# Designing a minibinder against an ArsR family transcriptional regulator

The target is an ArsR family transcriptional regulator from Thermoprotei.

Target sequence: MTSNIKKDFIERVLSSPGRYRVLKYLLINGGGNINKISRELDLSYSLVKKYLEEMISVGIVEEIRLGRTRYFTPVWTDPRLRILKELIDSEREE

Starting binder sequence: MTFSEELDELAKKLNEAERNALNFLRELGENFRRMVSRAKSEEKIKKLERLFRALIFSILEEFSEEVRKPLEKVFDKDFNEVLAAQ

Folding the sequences together gives this model.
């Protein structure tokens, strides 16, 4: 019997703080490339690449080519991402 | 039994992925309490309740059926208690 795909968000986003930090970065900035995310979060290039590819497989991140740069954006049609964005924005206000 | 004690009991039935997600949900609950206590209007409080409920319950949908409904009840009770304290 294969694994239940219903748990992909839990495993691909919530299984470690680093994964959530990458998603949060994308939600705040509207997207990013691997090098910039790696530098700003102090995570290795390979680790950021891995996390982004996992989030693409879950369908919450998509890749867009901007010339020769791989650019990654949230899939804003996912209601969890819209809710997370609103909560993040609300927390940053006072 | 307190919110934390109820979650600890249910955590005994969780697999590793669900346990990690529950830790995230606990943080959301603590953030909800903090943000409600600082909110300056009823409109803001209602917005916060709507957003936190939607997120927490959508994540709970990924939990196994055995624990999903009990967890939903624990979080619903906590929301009501936080709001009643305001």

Every structure and every verdict on binding here comes from computation, not from experimental measurement.

## Round 1: phenylalanine in place of Leu51

Phenylalanine in place of Leu51, in the binder's third helix, is predicted to destabilize the complex severely. The leucine nestles against Ile83, Glu86 and Leu87 on a target helix. With phenylalanine, the binder cannot be placed reliably, so there are no new contacts to compare. A rigid ring may simply not fit where the smaller leucine does. The starting design remains the current lead.

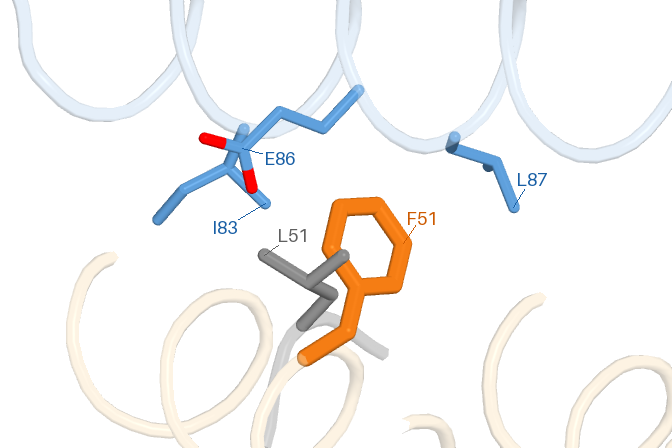
Phenylalanine in place of Leu51, with the old side chain in gray, the new one in orange and the target's Ile83, Glu86 and Leu87 in blue. Only one of the repeated predictions is pictured each time, with dashes for its possible hydrogen bonds; the discussion ignores those that don't recur across predictions.

## Round 2: glycine in place of Ala54

With glycine in place of Ala54, also in the third helix, predicted affinity is about the same. Both residues only graze the target's Ile83, which suggests that alanine's methyl group adds little. The binder's Lys44 loses a salt bridge to the target's Glu93 at no evident cost. The swap is not kept.

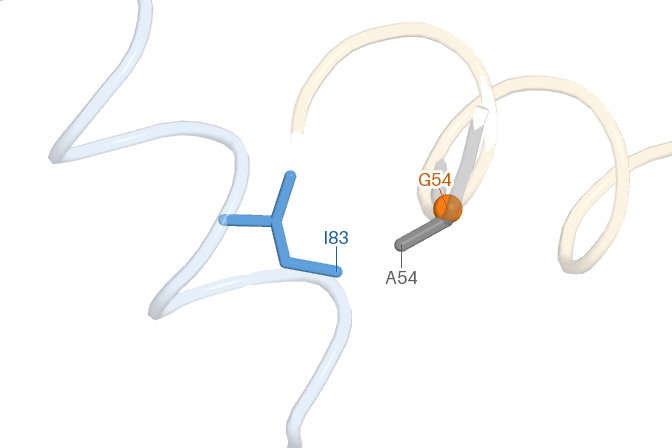
Glycine in place of Ala54, beside the target's Ile83.

## Round 3: tyrosine in place of Glu62

The modelled interaction gets much weaker with tyrosine in place of the binder's Glu62. From the third helix, the glutamate lies against the target's Lys6, Lys7, Phe9 and Ile10, hydrogen-bonds to the backbone of Phe9 and Ile10, and forms a salt bridge with Arg80. The tyrosine variant yields no trustworthy arrangement of the complex, plausibly because a bulky neutral ring cannot do the work of a carboxylate. Glu62 stays.

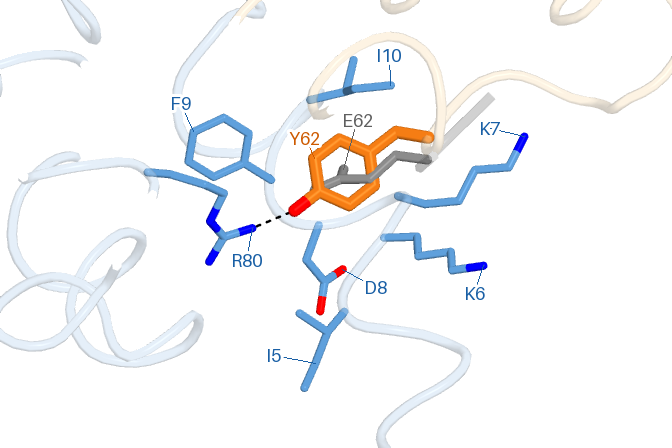
Tyrosine in place of Glu62, with the target's Ile5 through Ile10 and Arg80.

## Round 4: proline in place of Ser64

Proline in place of Ser64, in the loop after the binder's third helix, has a large positive predicted effect. The serine only brushes the target's Lys7 and the proline makes no consistent contact, so contacts do not explain the gain. Proline restricts backbone motion, and it may help hold nearby Glu62 and Phe63 in position. This design becomes the current lead.

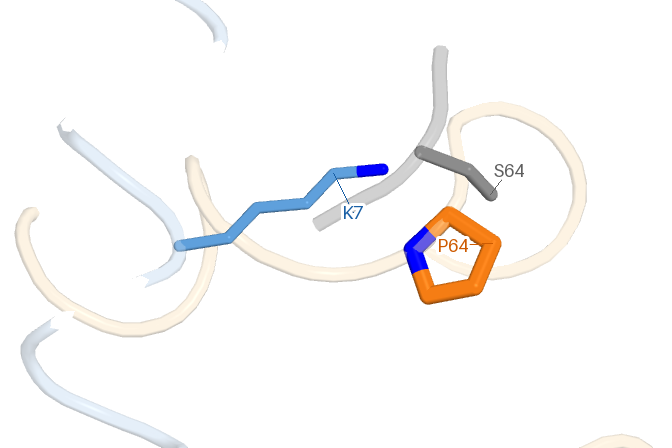
Proline in place of Ser64, near the target's Lys7.

## Round 5: arginine in place of Lys40

Arginine in place of Lys40, in the loop between the binder's second and third helices, leaves predicted affinity essentially unchanged. Lysine makes only glancing contact with the target's Glu94, and arginine finds no lasting partner. Although the binder's Ser58 comes to rest against the target's Arg80, exchanging positive side chains at this edge seems to matter little. The current lead keeps Lys40.

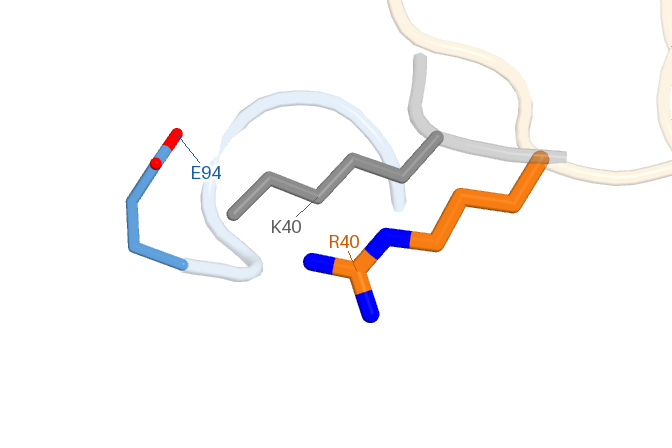
Arginine in place of Lys40, near the target's Glu94.

## Round 6: glycine in place of Glu18

Predicted affinity is much lower with glycine in place of Glu18, in the binder's second helix. A faint contact with the target's Ile10 disappears, and the binder's Glu62 no longer rests on the target's Lys6. These losses look too small to explain the drop. Glycine may loosen the helix, and removing a negative charge near the target's lysines could also hurt. The swap is dropped.

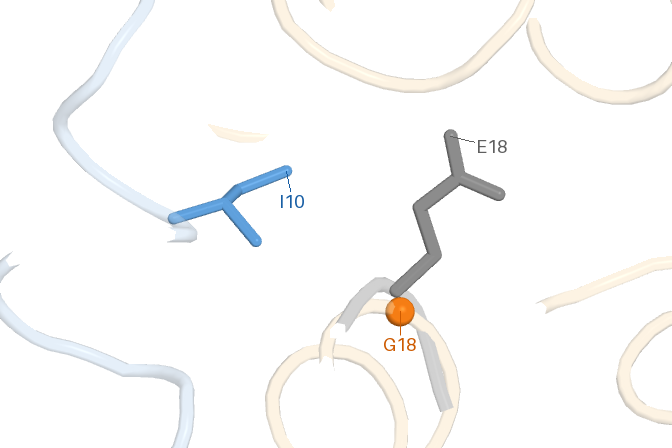
Glycine in place of Glu18, near the target's Ile10.

## Round 7: histidine in place of Phe52

Histidine in place of Phe52, in the third helix, is predicted to stabilize the complex. Either ring sits against the target's Leu87, so the smaller, more polar one preserves the contact. Elsewhere, the binder's Ser58 meets the target's Arg80, while the Lys44 bridge to the target's Glu93 and the Glu62 contact with its Lys6 are lost. These shifts offer no clear reason for the gain. His52 joins Pro64 in the current lead.

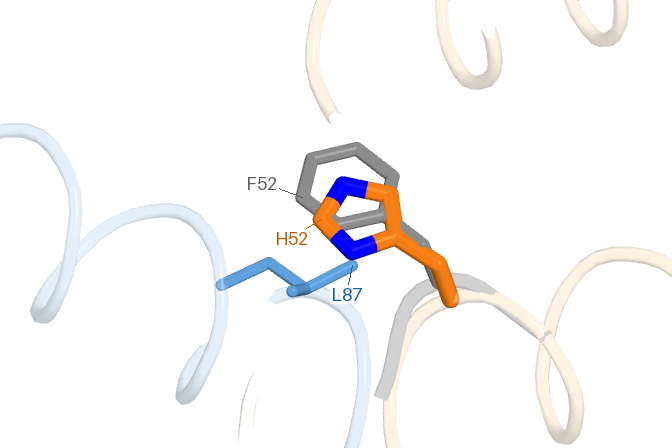
Histidine in place of Phe52, against the target's Leu87.

## Round 8: arginine in place of Met35

With arginine in place of Met35, in the binder's second helix, the modelled interaction gets stronger. Methionine merely leans on the target's Ser90 and Glu91. Arginine keeps the Glu91 contact, hydrogen-bonds to Ser90 and the backbone of Leu87, and forms a salt bridge with Glu94. The binder's Asn31 also gains a hydrogen bond to Glu91, and its Lys44 settles against Glu94.

This end of the target is acidic, so a long, positively charged hydrogen-bond donor probably suits it better than a nonpolar chain. Arg35 is carried forward in the current lead.

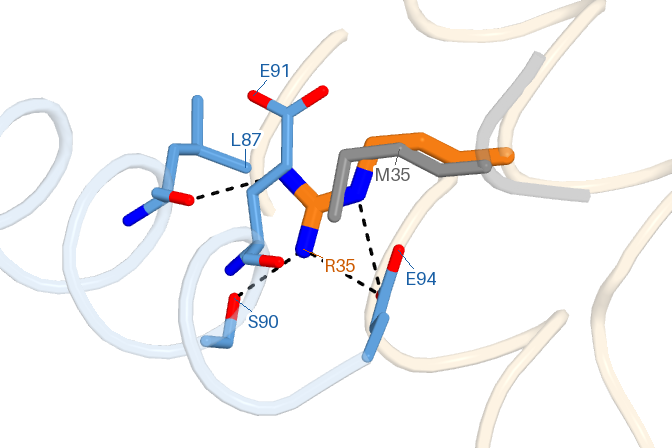
Arginine in place of Met35, with the target's Leu87, Ser90, Glu91 and Glu94.

## Round 9: glutamine in place of Lys47

The predicted effect of glutamine in place of Lys47, in the third helix, is neutral. Lysine lies along the target's Glu86 and forms a salt bridge with it, whereas glutamine offers a hydrogen bond. The charge therefore appears dispensable, perhaps because water competes for such surface pairings. Lys47 is retained.

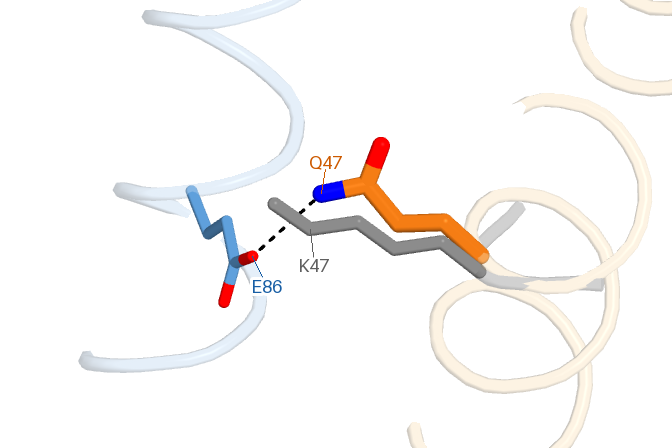
Glutamine in place of Lys47, beside the target's Glu86.

## Round 10: methionine in place of Glu62

Methionine in place of the binder's Glu62 sharply lowers predicted affinity. In the current lead, the glutamate touches the target's Lys7, Phe9 and Ile10, hydrogen-bonds to the backbone of Asp8, Phe9 and Ile10, and pairs with Arg80. Methionine fills the space among Lys6, Phe9, Ile10 and Arg80 but makes none of the polar bonds. The binder also loses a salt bridge from Glu18 to the target's Lys7 and a contact from Ile59 to its Phe9.

Backbone amides at the start of a helix lack partners within that helix, so covering them with a nonpolar group is likely to be costly. The swap is discarded.

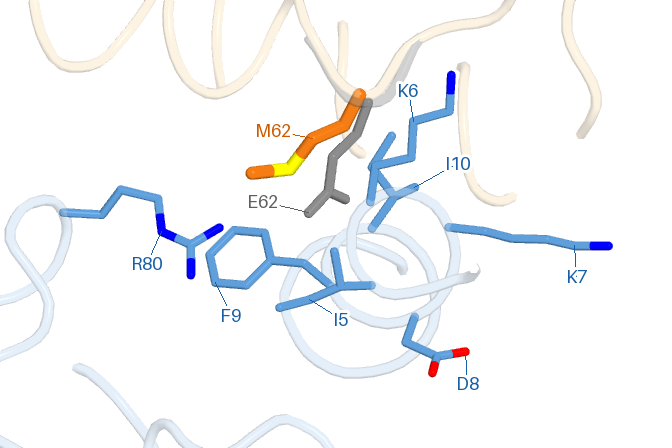
Methionine in place of Glu62, with the target's Ile5 through Ile10 and Arg80.

## Round 11: tyrosine in place of Glu62

Tyrosine in place of Glu62, now on a lead carrying Arg35, His52 and Pro64, is again predicted to destabilize the complex, though less drastically than in round 3. The ring lies against the target's Lys6, Phe9 and Ile10 and hydrogen-bonds to Arg80, but the backbone bonds and salt bridge are gone. The binder's Glu18, Ser58 and Ile59 lose contacts with the target's Lys7, Arg80 and Phe9, respectively, while its Arg38 gains a bridge to Glu91. A hydroxyl seems an incomplete substitute for the carboxylate, and the current lead stands.

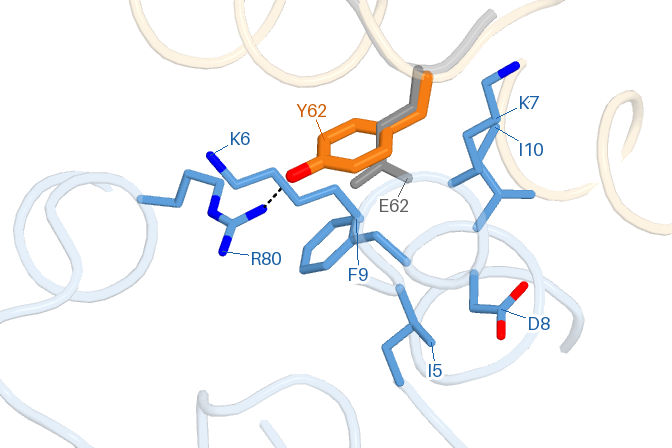
Tyrosine in place of Glu62, shown with the target's Ile5 through Ile10 and Arg80.

## Round 12: arginine in place of Lys47

Arginine in place of the binder's Lys47 makes no appreciable difference to the modelled interaction. It keeps the salt bridge to the target's Glu86, though without lying as closely along that residue. Together with round 9, this suggests a position that tolerates various long polar side chains. The swap is not adopted.

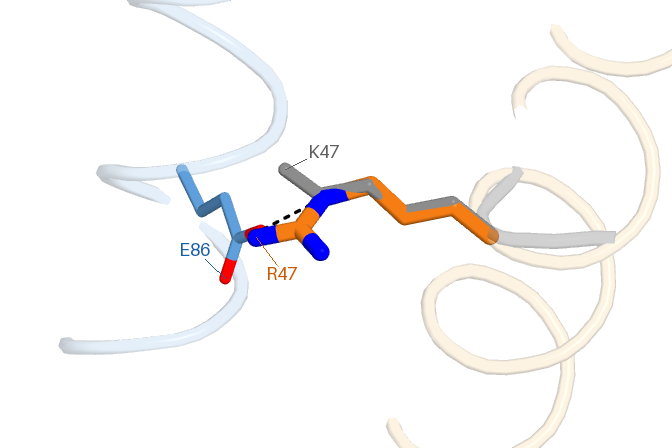
Arginine in place of Lys47, beside the target's Glu86.

## Round 13: tyrosine in place of Ile59

For tyrosine in place of Ile59, in the third helix, the predicted effect is strongly negative. Isoleucine fits against the target's hydrophobic Phe9 and Leu14, and tyrosine keeps those contacts while reaching Arg80. However, the binder's Ala17 parts from the target's Ser15, and Glu18 and Glu62 both lose its Lys7. A new bridge from the binder's Arg38 to the target's Glu91 does not compensate. The larger ring probably displaces its neighbors, so Ile59 stays.

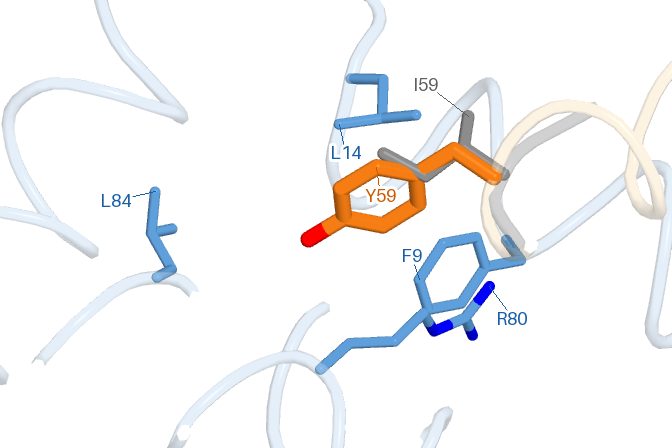
Tyrosine in place of Ile59, with the target's Phe9, Leu14, Arg80 and Leu84.

## Round 14: aspartate in place of Glu62

Predicted affinity is lower with aspartate in place of the binder's Glu62. Aspartate keeps the salt bridge to the target's Arg80 and touches Lys6 and Ile10, but loses the backbone hydrogen bonds to Asp8, Phe9 and Ile10. Being one methylene shorter, it apparently cannot reach both Arg80 and the backbone, so charge alone seems insufficient. The current lead keeps glutamate.

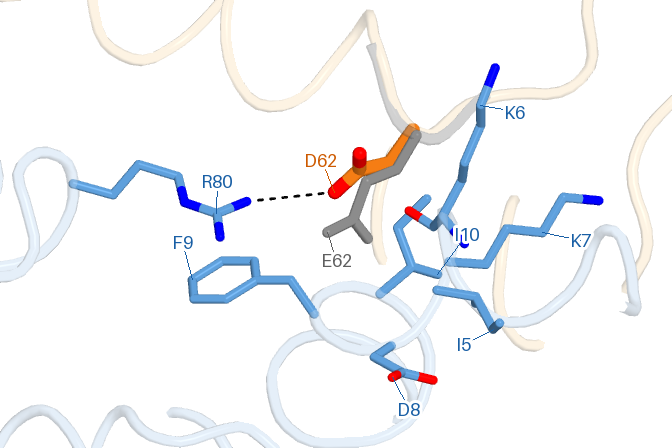
Aspartate in place of Glu62, with the target's Ile5 through Ile10 and Arg80.

## Round 15: valine in place of Ala21

Valine in place of Ala21, in the binder's second helix, makes the modelled interaction far weaker. Both residues meet the target's Ile10 and Leu14. With valine, though, the binder's Ala17, Leu55 and Ile59 lose contact with the target's Ser15, Ile83 and Phe9, respectively. The branched side chain may wedge closely fitted surfaces apart, and it also suits helices less well than alanine. Ala21 remains.

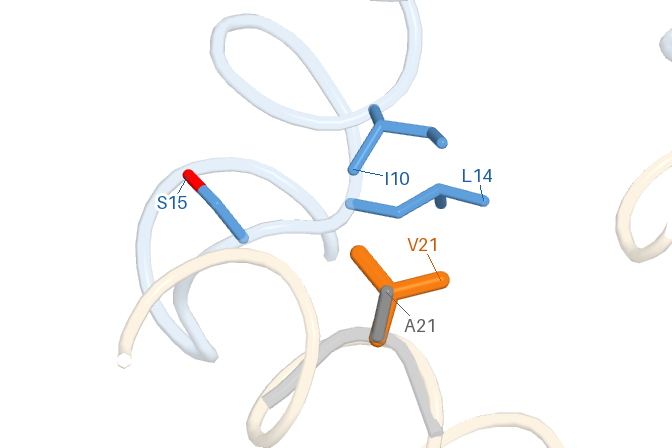
Valine in place of Ala21, with the target's Ile10, Leu14 and Ser15.

## Round 16: lysine in place of Arg35

Lysine in place of the binder's Arg35 has a negative predicted effect. It preserves the salt bridge to the target's Glu94 and hydrogen-bonds to both the side chain and backbone of Ser90, but loses the Leu87 backbone bond and the Glu91 contact. The binder's Asn31 and Lys44 also give up the interactions gained in round 8. Arginine's broad guanidinium group probably supports this network better than lysine's compact amino group. Arg35 is kept.

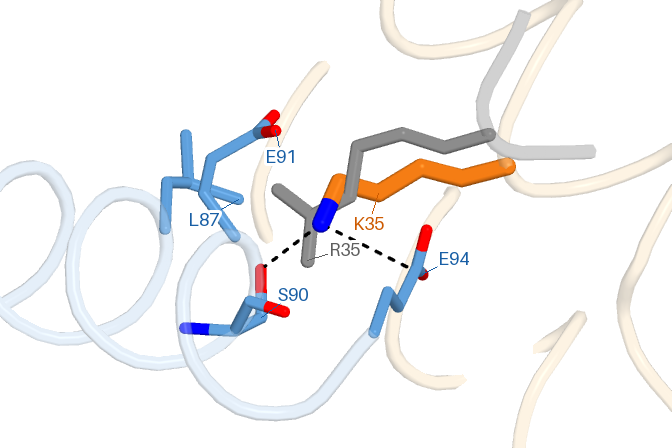
Lysine in place of Arg35, with the target's Leu87, Ser90, Glu91 and Glu94.

## The best design

The best design is the lead from round 8, with arginine in place of Met35, histidine in place of Phe52 and proline in place of Ser64. Its predicted affinity is much higher than the starting design's, and its interface is modelled with confidence.

Final binder sequence: MTFSEELDELAKKLNEAERNALNFLRELGENFRRRVSRAKSEEKIKKLERLHRALIFSILEEFPEEVRKPLEKVFDKDFNEVLAAQ

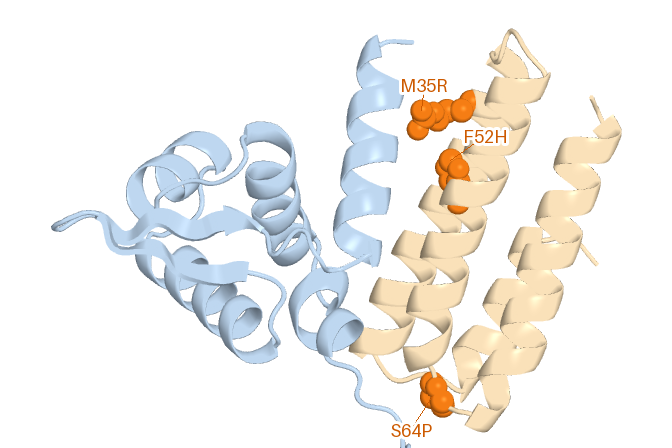
The whole final complex, with the target in pale blue, the binder in pale orange and the side chains that differ from the start as orange spheres.

## What this target wants from a binder

The predictions favor a close hydrophobic fit flanked by polar anchors. The binder's Ala21, Phe24, Ile59 and Phe63 cover the target's Phe9, Ile10, Leu14 and Tyr20, while Leu51, His52 and Leu55 cover its Ile83, Leu84 and Leu87. Position 21 favors a small side chain, positions 51 and 59 favor aliphatic ones over the aromatics tried, and position 52 favors histidine over phenylalanine. Phe24, Leu55 and Phe63 are untested.

At one end, binder position 62 favors glutamate, with the charge and reach to engage both the target's Arg80 and its backbone from Asp8 to Ile10. Nearby, proline is preferred at 64, possibly for its rigidity, and Glu18 pairs with the target's Lys7. At the acidic end, position 35 favors arginine, which links the target's Leu87, Ser90, Glu91 and Glu94.

Binder positions 40, 47 and 54 tolerate the swaps tried without predicted benefit. The changes to avoid are added bulk at 21, 51 or 59, glycine at 18, lysine or methionine at 35, and a shorter or uncharged side chain at 62.